Nanobody variants against a DUF3387 domain-containing protein

The target was a DUF3387 domain-containing protein from Actinomycetes: TLGSAPIKWKPTTHRTSGPNEGGGSAGLERPRLDALTPAWMEEAAAPSKAELAIEGLRTDLLKEATRVTGGNEIRRAQFSERINAVMAKYTNQQLTAAEVIAELVEMAKEVVAEADRGRRFTPPLHDDELMFYDVVAQNEAALDVMGDDVLAQIARDLVATMRRDIKTDWTVREDVKAKLRASIKRLLRKYGYPPDQQPEAIVEVMRQMEAVAPRMAEGQ

The starting nanobody was: EVQLVESGGGLVQPGGSLRLSCAASGFTGSIYIMGWFRQAPGQEREFVALIDDSGSLIDYSDSAKGRFTISRDNAKNTVYLQMNSLKPEDTGVYFCAASTTLLVRGGGRRKRYWGQGTQVTVSS

Here is the predicted structure of the unmutated complex.
């Protein structure tokens, strides 16, 4: 059934090293990302099991994070960078196996919750709006001054601007790019986005629009 | 640990050219936006130019557009600013900036790092 396409948001148990279920008297089953318990974590940290458990968690996390973040480049990078940083600390012996497992399990909780993150806003942020919220909310100064509600409204307005102004071939048309950049700048100024942070935010917004445009053309 | 080191500033006559360089070290993370800001005496630091890690997304201030060219060498983690047709109003300290995502629980934050600056003086 290797050609089967299981639901990508669920980890598979036959992935990587394929556990030898008949041969392992102390085999550790790898639970789904939403079922990782403290008892499992303690057993997984045992010296004989830790390497396999850590590699399994890393792989499952990377797959699921990629699936749930979709075209949200910022959010995907946040998850992948955190995973890689934890693995680097493990390799450099800055974290024990138990500490690595605990960090990966905490990330699993966030990955599992990612699909519903937009629903925490009022009104809820649709996936496209959430992508742009993540871009503009990365800036701590903006978050401190403006708050979540204003940044969410900026995200809604950015999506509206994108849908209004993006045309076929916009990524290679400098006149369309220039008009889009001016619209984004005007929008950030309208809401009082910190002026010293606006240039970077504009670049990041345009980068996210490039990532999203193919999906919107397909009616997503 | 994170360091941005600028070079290439100096004294130049109006109409002249300078090329600024900024070498970055100590960075971790997958997203780099690099660029230049400048500060004249008594003024706030102002944006000059930015470039993303792919090199395809570039932005300039109105005062820089058409005269300055930003470029980037990812193999050297270095950003450059070619400044042509320099004017006295371009005088100031030019700061290299780099932005990346901090690795934090619950998501990342954008952190901007600054160099110490290099003086550019345009004067006859």
């Amino acid at each position: 059934t290797l050609g089967s396409a299981p639901i990508k948001w669920k980890p598979t148990t036959h992935r990587t090293s394929g556990p030898n279920e008949g041969g392992g008297s102390a085999g550790l089953e790898r639970p789904r990302l939403d079922a990782l318990t403290p008892a499992w974590m303690e057993e997984a940290a045992a010296p004989s099991k830790a390497e396999l458990a850590i590699e399994g968690l890393r792989t499952d996390l990377l797959k699921e994070a990629t699936r749930v973040t979709g075209g949200n480049e910022i959010r995907r990078a946040q998850f992948s960078e955190r995973i890689n940083a934890v693995m680097a600390k493990y390799t450099n012996q800055q974290l024990t196996a138990a500490e690595v497992i605990a960090e990966l399990v905490e990330m699993a909780k966030e990955v599992v919750a990612e699909a519903d993150r937009g629903r925490r806003f009022t009104p809820p942020l649709h996936d496209d709006e959430l992508m742009f919220y993540d871009v503009v909310a990365q800036n701590e100064a903006a978050l401190d001054v403006m708050g979540d509600d204003v940044l969410a409204q900026i995200a809604r307005d950015l999506v509206a601007t994108m849908r209004r102004d993006i045309k076929t071939d916009w990524t290679v048309r400098e006149d369309v790019k220039a008009k889009l950049r001016a619209s984004i700048k005007r929008l950030l100024r309208k809401y009082g986005y910190p002026p010293d942070q606006q240039p970077e935010a504009i670049v990041e917004v345009m980068r996210q629009m490039e990532a999203v445009a193919p999906r919107m053309a397909e009616g997503q | 640990e994170v360091q941005l080191v600028e070079s290439g500033g100096g004294l130049v006559q109006p109409g002249g050219s300078l090329r600024l360089s900024c070498a970055a070290s100590g960075f971790t993370g997958s997203i780099y936006i690099m660029g230049w800001f400048r500060q004249a005496p008594g003024q706030e630091r102002e944006f000059v130019a930015l470039i993303d890690d792919s090199g395809s997304l570039i932005d300039y201030s109105d005062s820089a557009k058409g005269r300055f060219t930003i470029s980037r060498d990812n193999a050297k983690n270095t950003v450059y600013l070619q400044m042509n047709s320099l004017k006295p109003e371009d005088t100031g300290v030019y700061f290299c900036a780099a932005s990346t995502t901090l690795l934090v629980r619950g998501g990342g934050r954008r952190k901007r790092y600054w160099g110490q600056g290099t003086q550019v003086t345009v004067s006859s």

All structures and binding effects described here were computed, and none was measured.

The first variant, I33L/D53R, reduced predicted target engagement relative to the starting sequence. In the binder, I33 of CDR1 had rested against target E200, V203 and E204, while D53 of CDR2 formed a salt bridge with target R207. The variant could not be placed reliably. An arginine facing R207 would probably be repelled, though the leucine may also have fitted poorly.

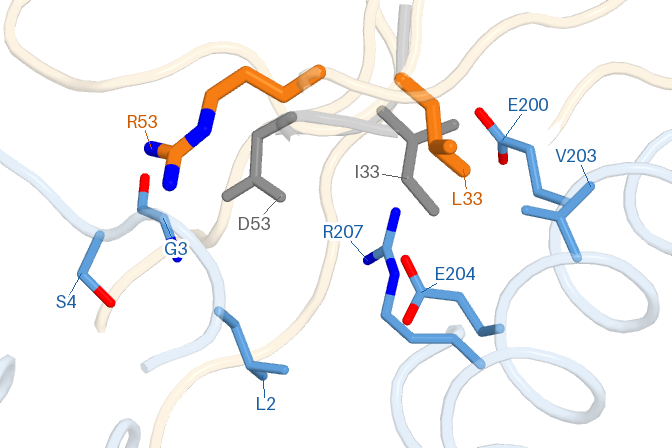
I33L/D53R near target E200, V203, E204 and R207, with old side chains gray, new ones orange and target residues blue. Each close-up shows one of several predicted models, with close polar atoms joined by dashes; the description keeps to bonds found in a majority of the models.

With G107I/R110Y in CDR3, predicted binding went down against the parent sequence. Binder G107 had only grazed the target, but R110 had hydrogen-bonded to target Q197 and the Q138 backbone, and paired with E200 and E204. Tyrosine cannot form those salt bridges, which makes it the likelier culprit, although there was no dependable model of the new complex.

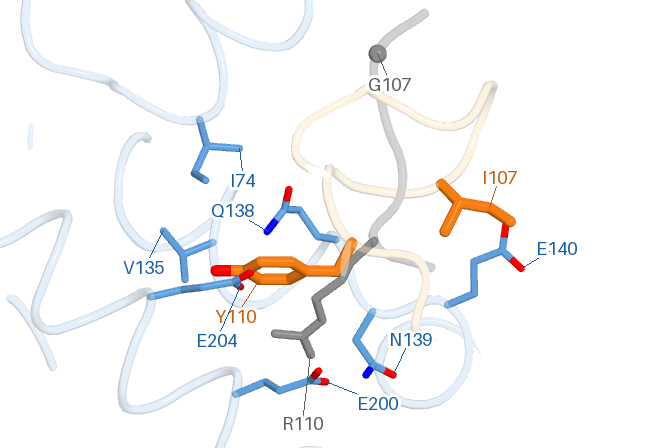
G107I/R110Y laid onto the parent pose, near target Q138, E200 and E204.

For binding to the target, L50W/G106Q was predicted to be largely inconsequential, and it was not kept. In CDR2, tryptophan covered target P199 and E200 as leucine had, while Q106 in CDR3 found no lasting partner. The binder shifted: its D59 gained a salt bridge to target K185, but its L57 and L103 lost their packing against target E210 and E81, respectively. The gains and losses may have cancelled.

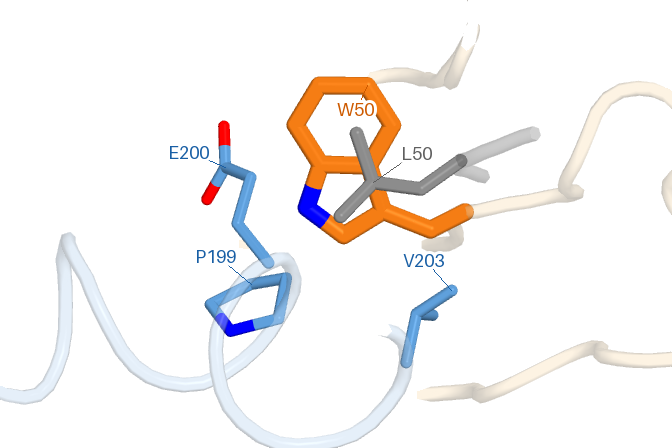
L50W beside target P199, E200 and V203.

The effect of I33M/S56E/R110Y was to reduce modelled engagement, leaving the binding orientation uncertain. This variant again removed the charge of binder R110 and altered the side chain lying against target V203. In CDR2, S56 had lightly contacted target K177 and E210, so a glutamate there could meet either attraction or repulsion. Suspicion of R110Y grew, but the changes could not be separated.

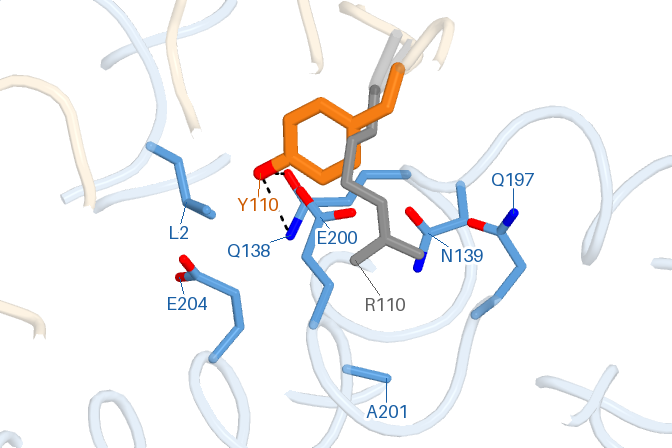
R110Y among target Q138, Q197, E200 and E204.

G107S/R112K on the binder brought predicted binding down. In CDR3, R112 had hydrogen-bonded to the backbone of target D196 while forming a salt bridge with E200. Lysine keeps the charge but lacks the broad guanidinium group that lets arginine serve both partners. That could explain the loss, as could reduced loop flexibility without G107; no trustworthy structure emerged to decide between them.

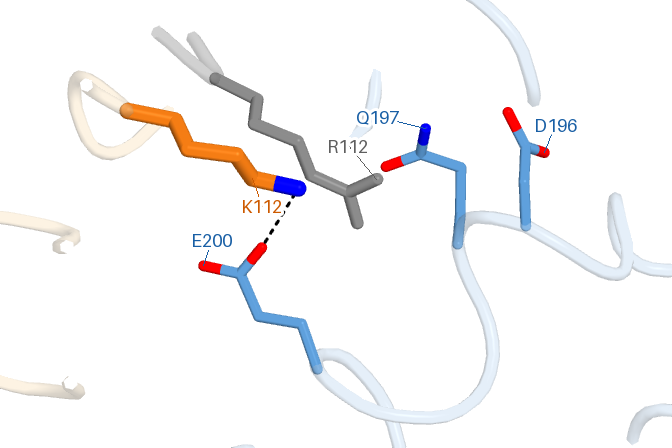
R112K beside target D196, Q197 and E200.

V104L was beneficial for predicted binding, and this variant became the parent sequence. At this CDR3 position, valine had brushed target R82, and leucine brushed Q78 instead. The binder moved, and its L103 lost its packing against target E81. The gain belonged to this single change, but such light contacts did not explain it.

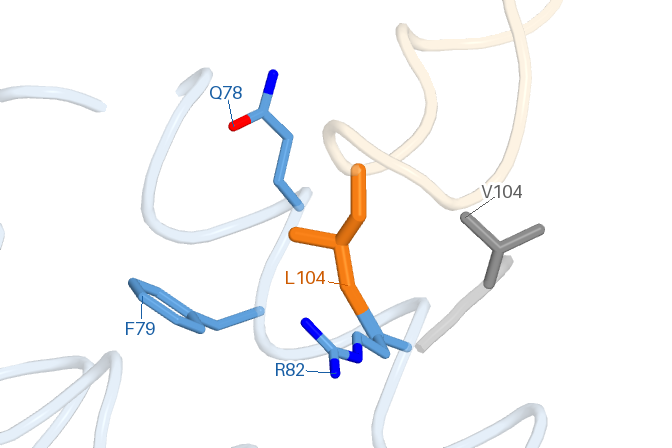
V104L near target Q78, F79 and R82, with the old binder laid onto the new pose.

L57K/G106K/G107Y sharply reduced predicted engagement relative to the new parent sequence and gave no well-defined complex. Binder L57 had lain across target M206, R207 and E210, where lysine would bring a positive charge close to a methionine and an arginine. Neither CDR3 glycine had held a steady contact, but replacing both with large residues might have distorted the loop.

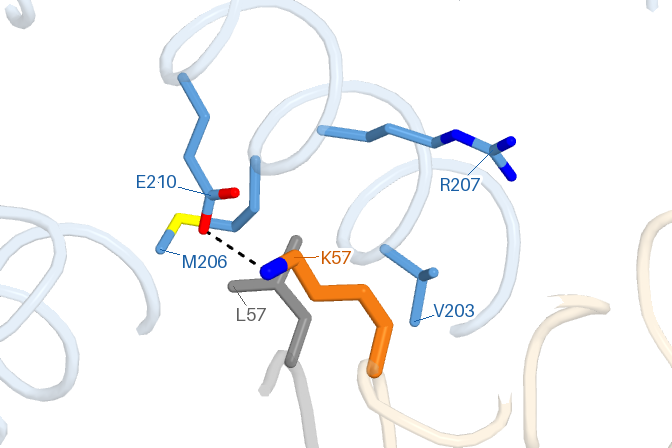
L57K beside target V203, M206, R207 and E210.

With Y32W/D59F/L103K, one change in each CDR, computed binding fell. Binder Y32 had leaned on target E204 and R207, D59 had formed a salt bridge with target R181, and L103 had only skimmed target Q78 and Q138. Phenylalanine would forfeit the charge pairing with R181, but the new arrangement was too uncertain to assign blame.

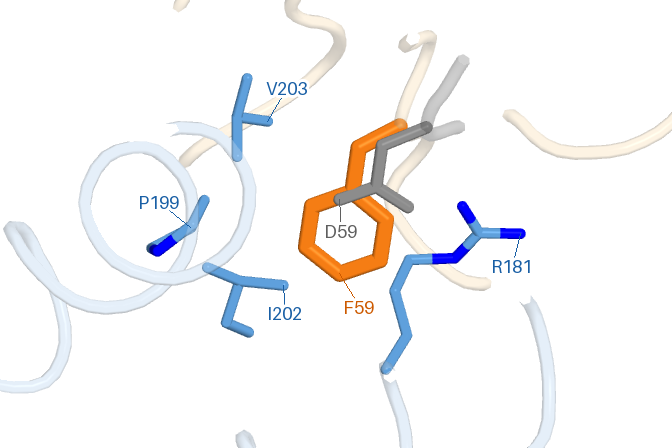
D59F near target R181, P199, I202 and V203.

For binding to the target, Y32R/I58V/G108A was predicted to be highly beneficial, and all three changes were carried forward. Binder R32 preserved the packing against target E204 and R207 and added salt bridges to E73 and E204, which apparently outweighed its closeness to the positive R207. In CDR2, the V58 backbone gained a hydrogen bond to target R181, while A108 in CDR3 lightly met target I74, Q78 and Q138.

Other contacts adjusted too. Binder I33 gained packing against target E204, and L103 against target Q78 and E81, while binder R110 gave up its hydrogen bond to Q197 and its salt bridge to E204. R32 offered the clearest chemical explanation, though this variant did not isolate it.

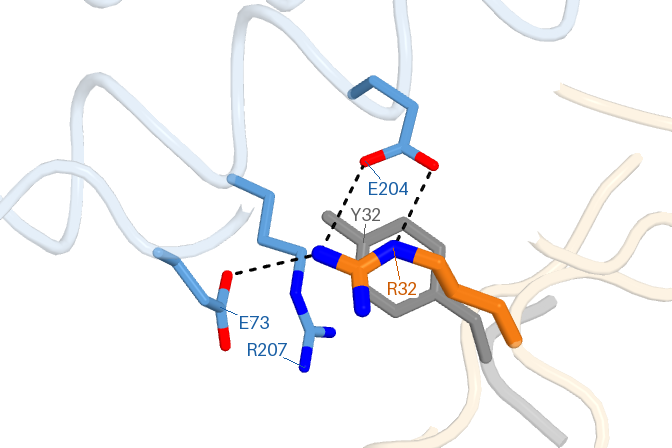
Y32R among target E73, E204 and R207.

T101I/L103Y in CDR3 improved modelled engagement and became the next parent sequence. Binder Y103 retained the leucine's contacts with target Q78 and E81 and extended them to A77, suggesting that the broad ring covered this helix better. Binder I101 remained peripheral, adding glancing contacts with target I74 and E204 to the one threonine had made with Q138. Either change could have contributed.

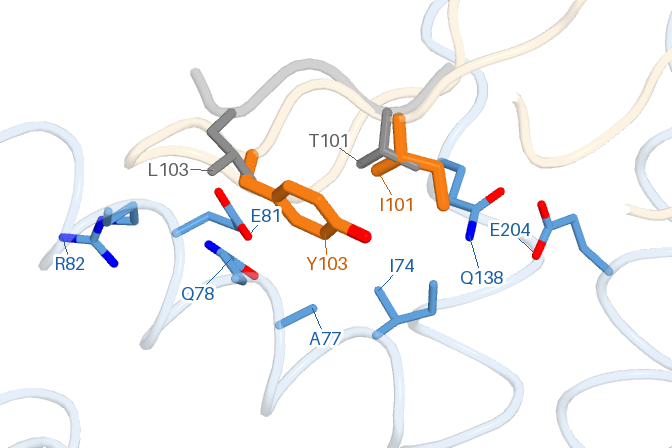
T101I/L103Y near target I74, A77, Q78, E81 and Q138.

I33K/D53Q on the binder sent predicted binding far down, with no reliable placement. Lysine might seem suited to target E200 and E204, but binder I33 had been supplying nonpolar packing against them and V203, and burying a charge there could be costly. Glutamine also removed the charge with which binder D53 had paired with target R207.

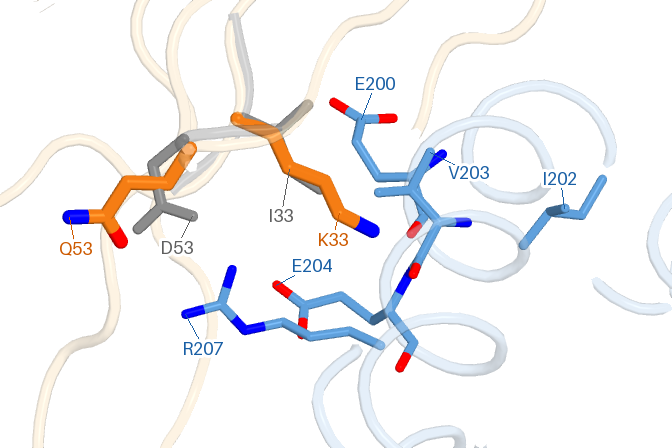
I33K/D53Q laid onto the parent pose, near target E200, V203, E204 and R207.

Y103G/R112Y was very harmful to predicted binding. Glycine removed the ring that had covered target A77, Q78 and E81, and tyrosine could not reproduce the salt bridge from binder R112 to target E200. The hydrogen bond to the target D196 backbone was also at risk. The resulting complex was poorly defined, plausibly because separate parts of CDR3 lost their hold together.

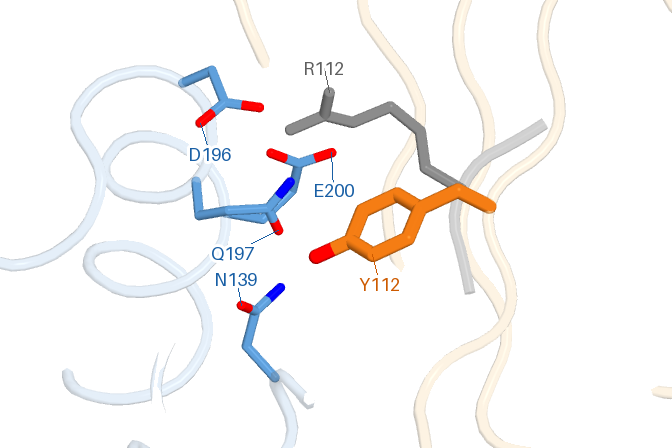
R112Y laid onto the parent pose, near target N139, D196, Q197 and E200.

The effect of R32Y/A108G was a large reduction in computed engagement. Binder Y32 still lay against target R207, but the salt bridges to E73 and E204 were gone, and binder G108 kept only a faint contact with target Q138. Binder D59 also lost its packing against target R181. New contacts from binder Y103 to target R82 and from binder R110 to target E204 did not compensate. Since V58 remained, the earlier gain probably owed much to R32, A108 or both.

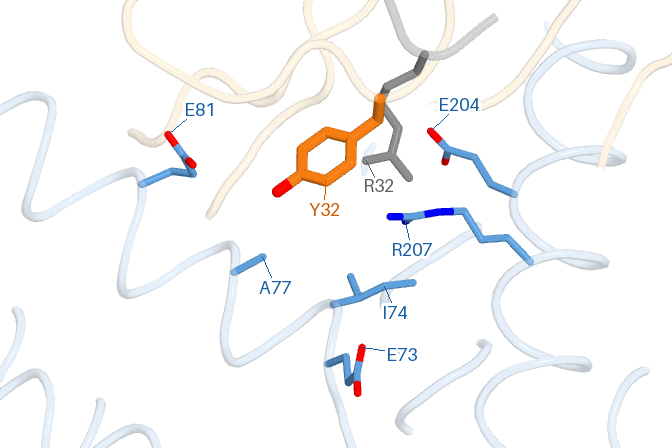
R32Y near target E73, E81, E204 and R207.

With R32Y/Y103L/L104P, predicted binding dropped steeply against the parent sequence. The binder lost both the charge that paired with target E73 and E204 and the ring that reached A77. The backbone of binder L104 had by now been hydrogen-bonding to target Q78, and proline, which is rigid and lacks an amide hydrogen, could have disturbed that geometry. No credible structure was available to check this.

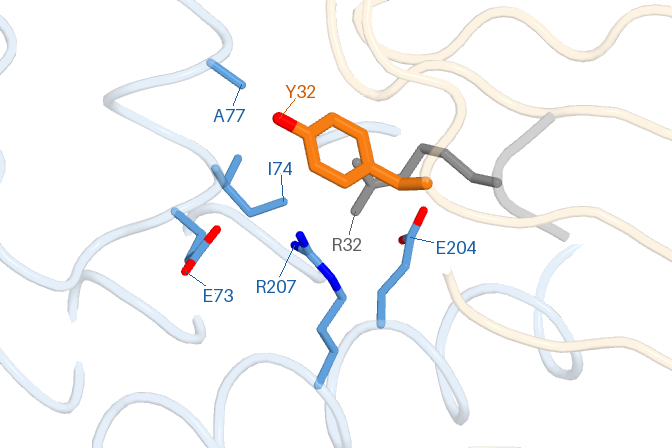
R32Y beside target E73, I74, A77, E204 and R207.

For binding to the target, S99G/R110G in CDR3 was predicted to be very harmful. Binder S99 lost its hydrogen bond to target E200. Binder G110 kept the backbone pairing with target Q138, but lacked the arginine's further hydrogen bond to Q138 and its packing against E200. The links from binder R109 to target E140 and from binder S56 to target K177 also disappeared, despite extra CDR3 packing around target Q78 and R82. Backbone pairing alone seemed insufficient here.

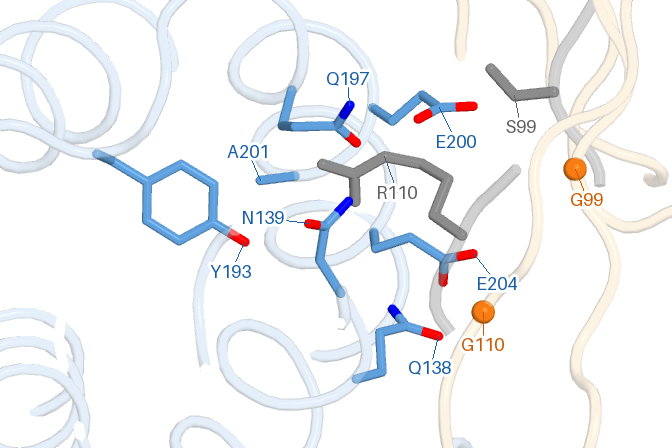
S99G/R110G near target Q138, Q197, E200 and E204.

R32T reduced predicted engagement relative to the parent sequence. The short threonine scarcely reached target E204 and R207 and could not form salt bridges with E73 or E204. Neither removing the like charge beside target R207 nor new packing from binder D52 against it made up the difference. This single change showed that arginine itself mattered, probably through its combination of reach and charge, which tyrosine also lacked.

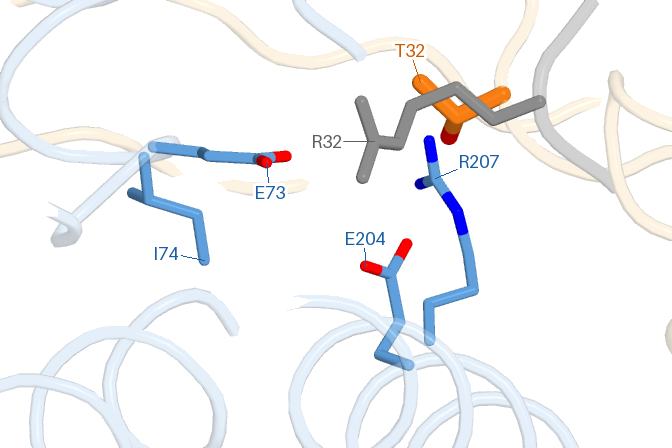
R32T beside target E73, I74, E204 and R207.

The best design overall carried Y32R/I58V/T101I/L103Y/V104L/G108A. Its interface was modelled with confidence, and its predicted binding was far better than that of the start. Its sequence was: EVQLVESGGGLVQPGGSLRLSCAASGFTGSIRIMGWFRQAPGQEREFVALIDDSGSLVDYSDSAKGRFTISRDNAKNTVYLQMNSLKPEDTGVYFCAASTILYLRGGARRKRYWGQGTQVTVSS

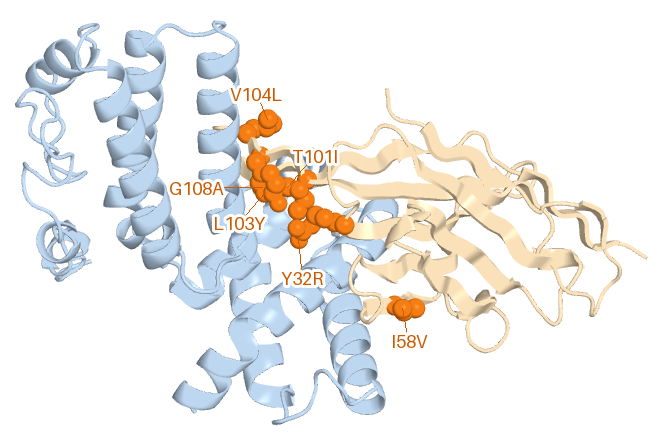
The whole final complex, with the target pale blue, the binder pale orange and side chains that differ from the start as orange spheres.

Taken together, the predictions favored a binder that met the target's acidic residues with arginines: R32 at target E73 and E204, R109 at E140, and R110 and R112 around E200, supported by a hydrogen bond from binder S99. Target R207 was matched by the binder's acidic D52 and D53. Among these positions, only 32 was tested alone, and binder D52 and R109 were never varied.

Around those charges, the models favored nonpolar packing, with binder I33 against target V203, framework F47 and CDR2 L50 against P199, and binder L57 against M206. Binder position 50 appeared to tolerate a larger ring. Near target A77, Q78 and E81, the preferred binder had an aromatic residue at 103 and leucine at 104. The predictions argued against shortening or neutralizing the interface arginines and, on the evidence of combined changes, against lysine at binder positions 33, 57 or 112, loss of the aspartates at 53 or 59, and replacement of G107.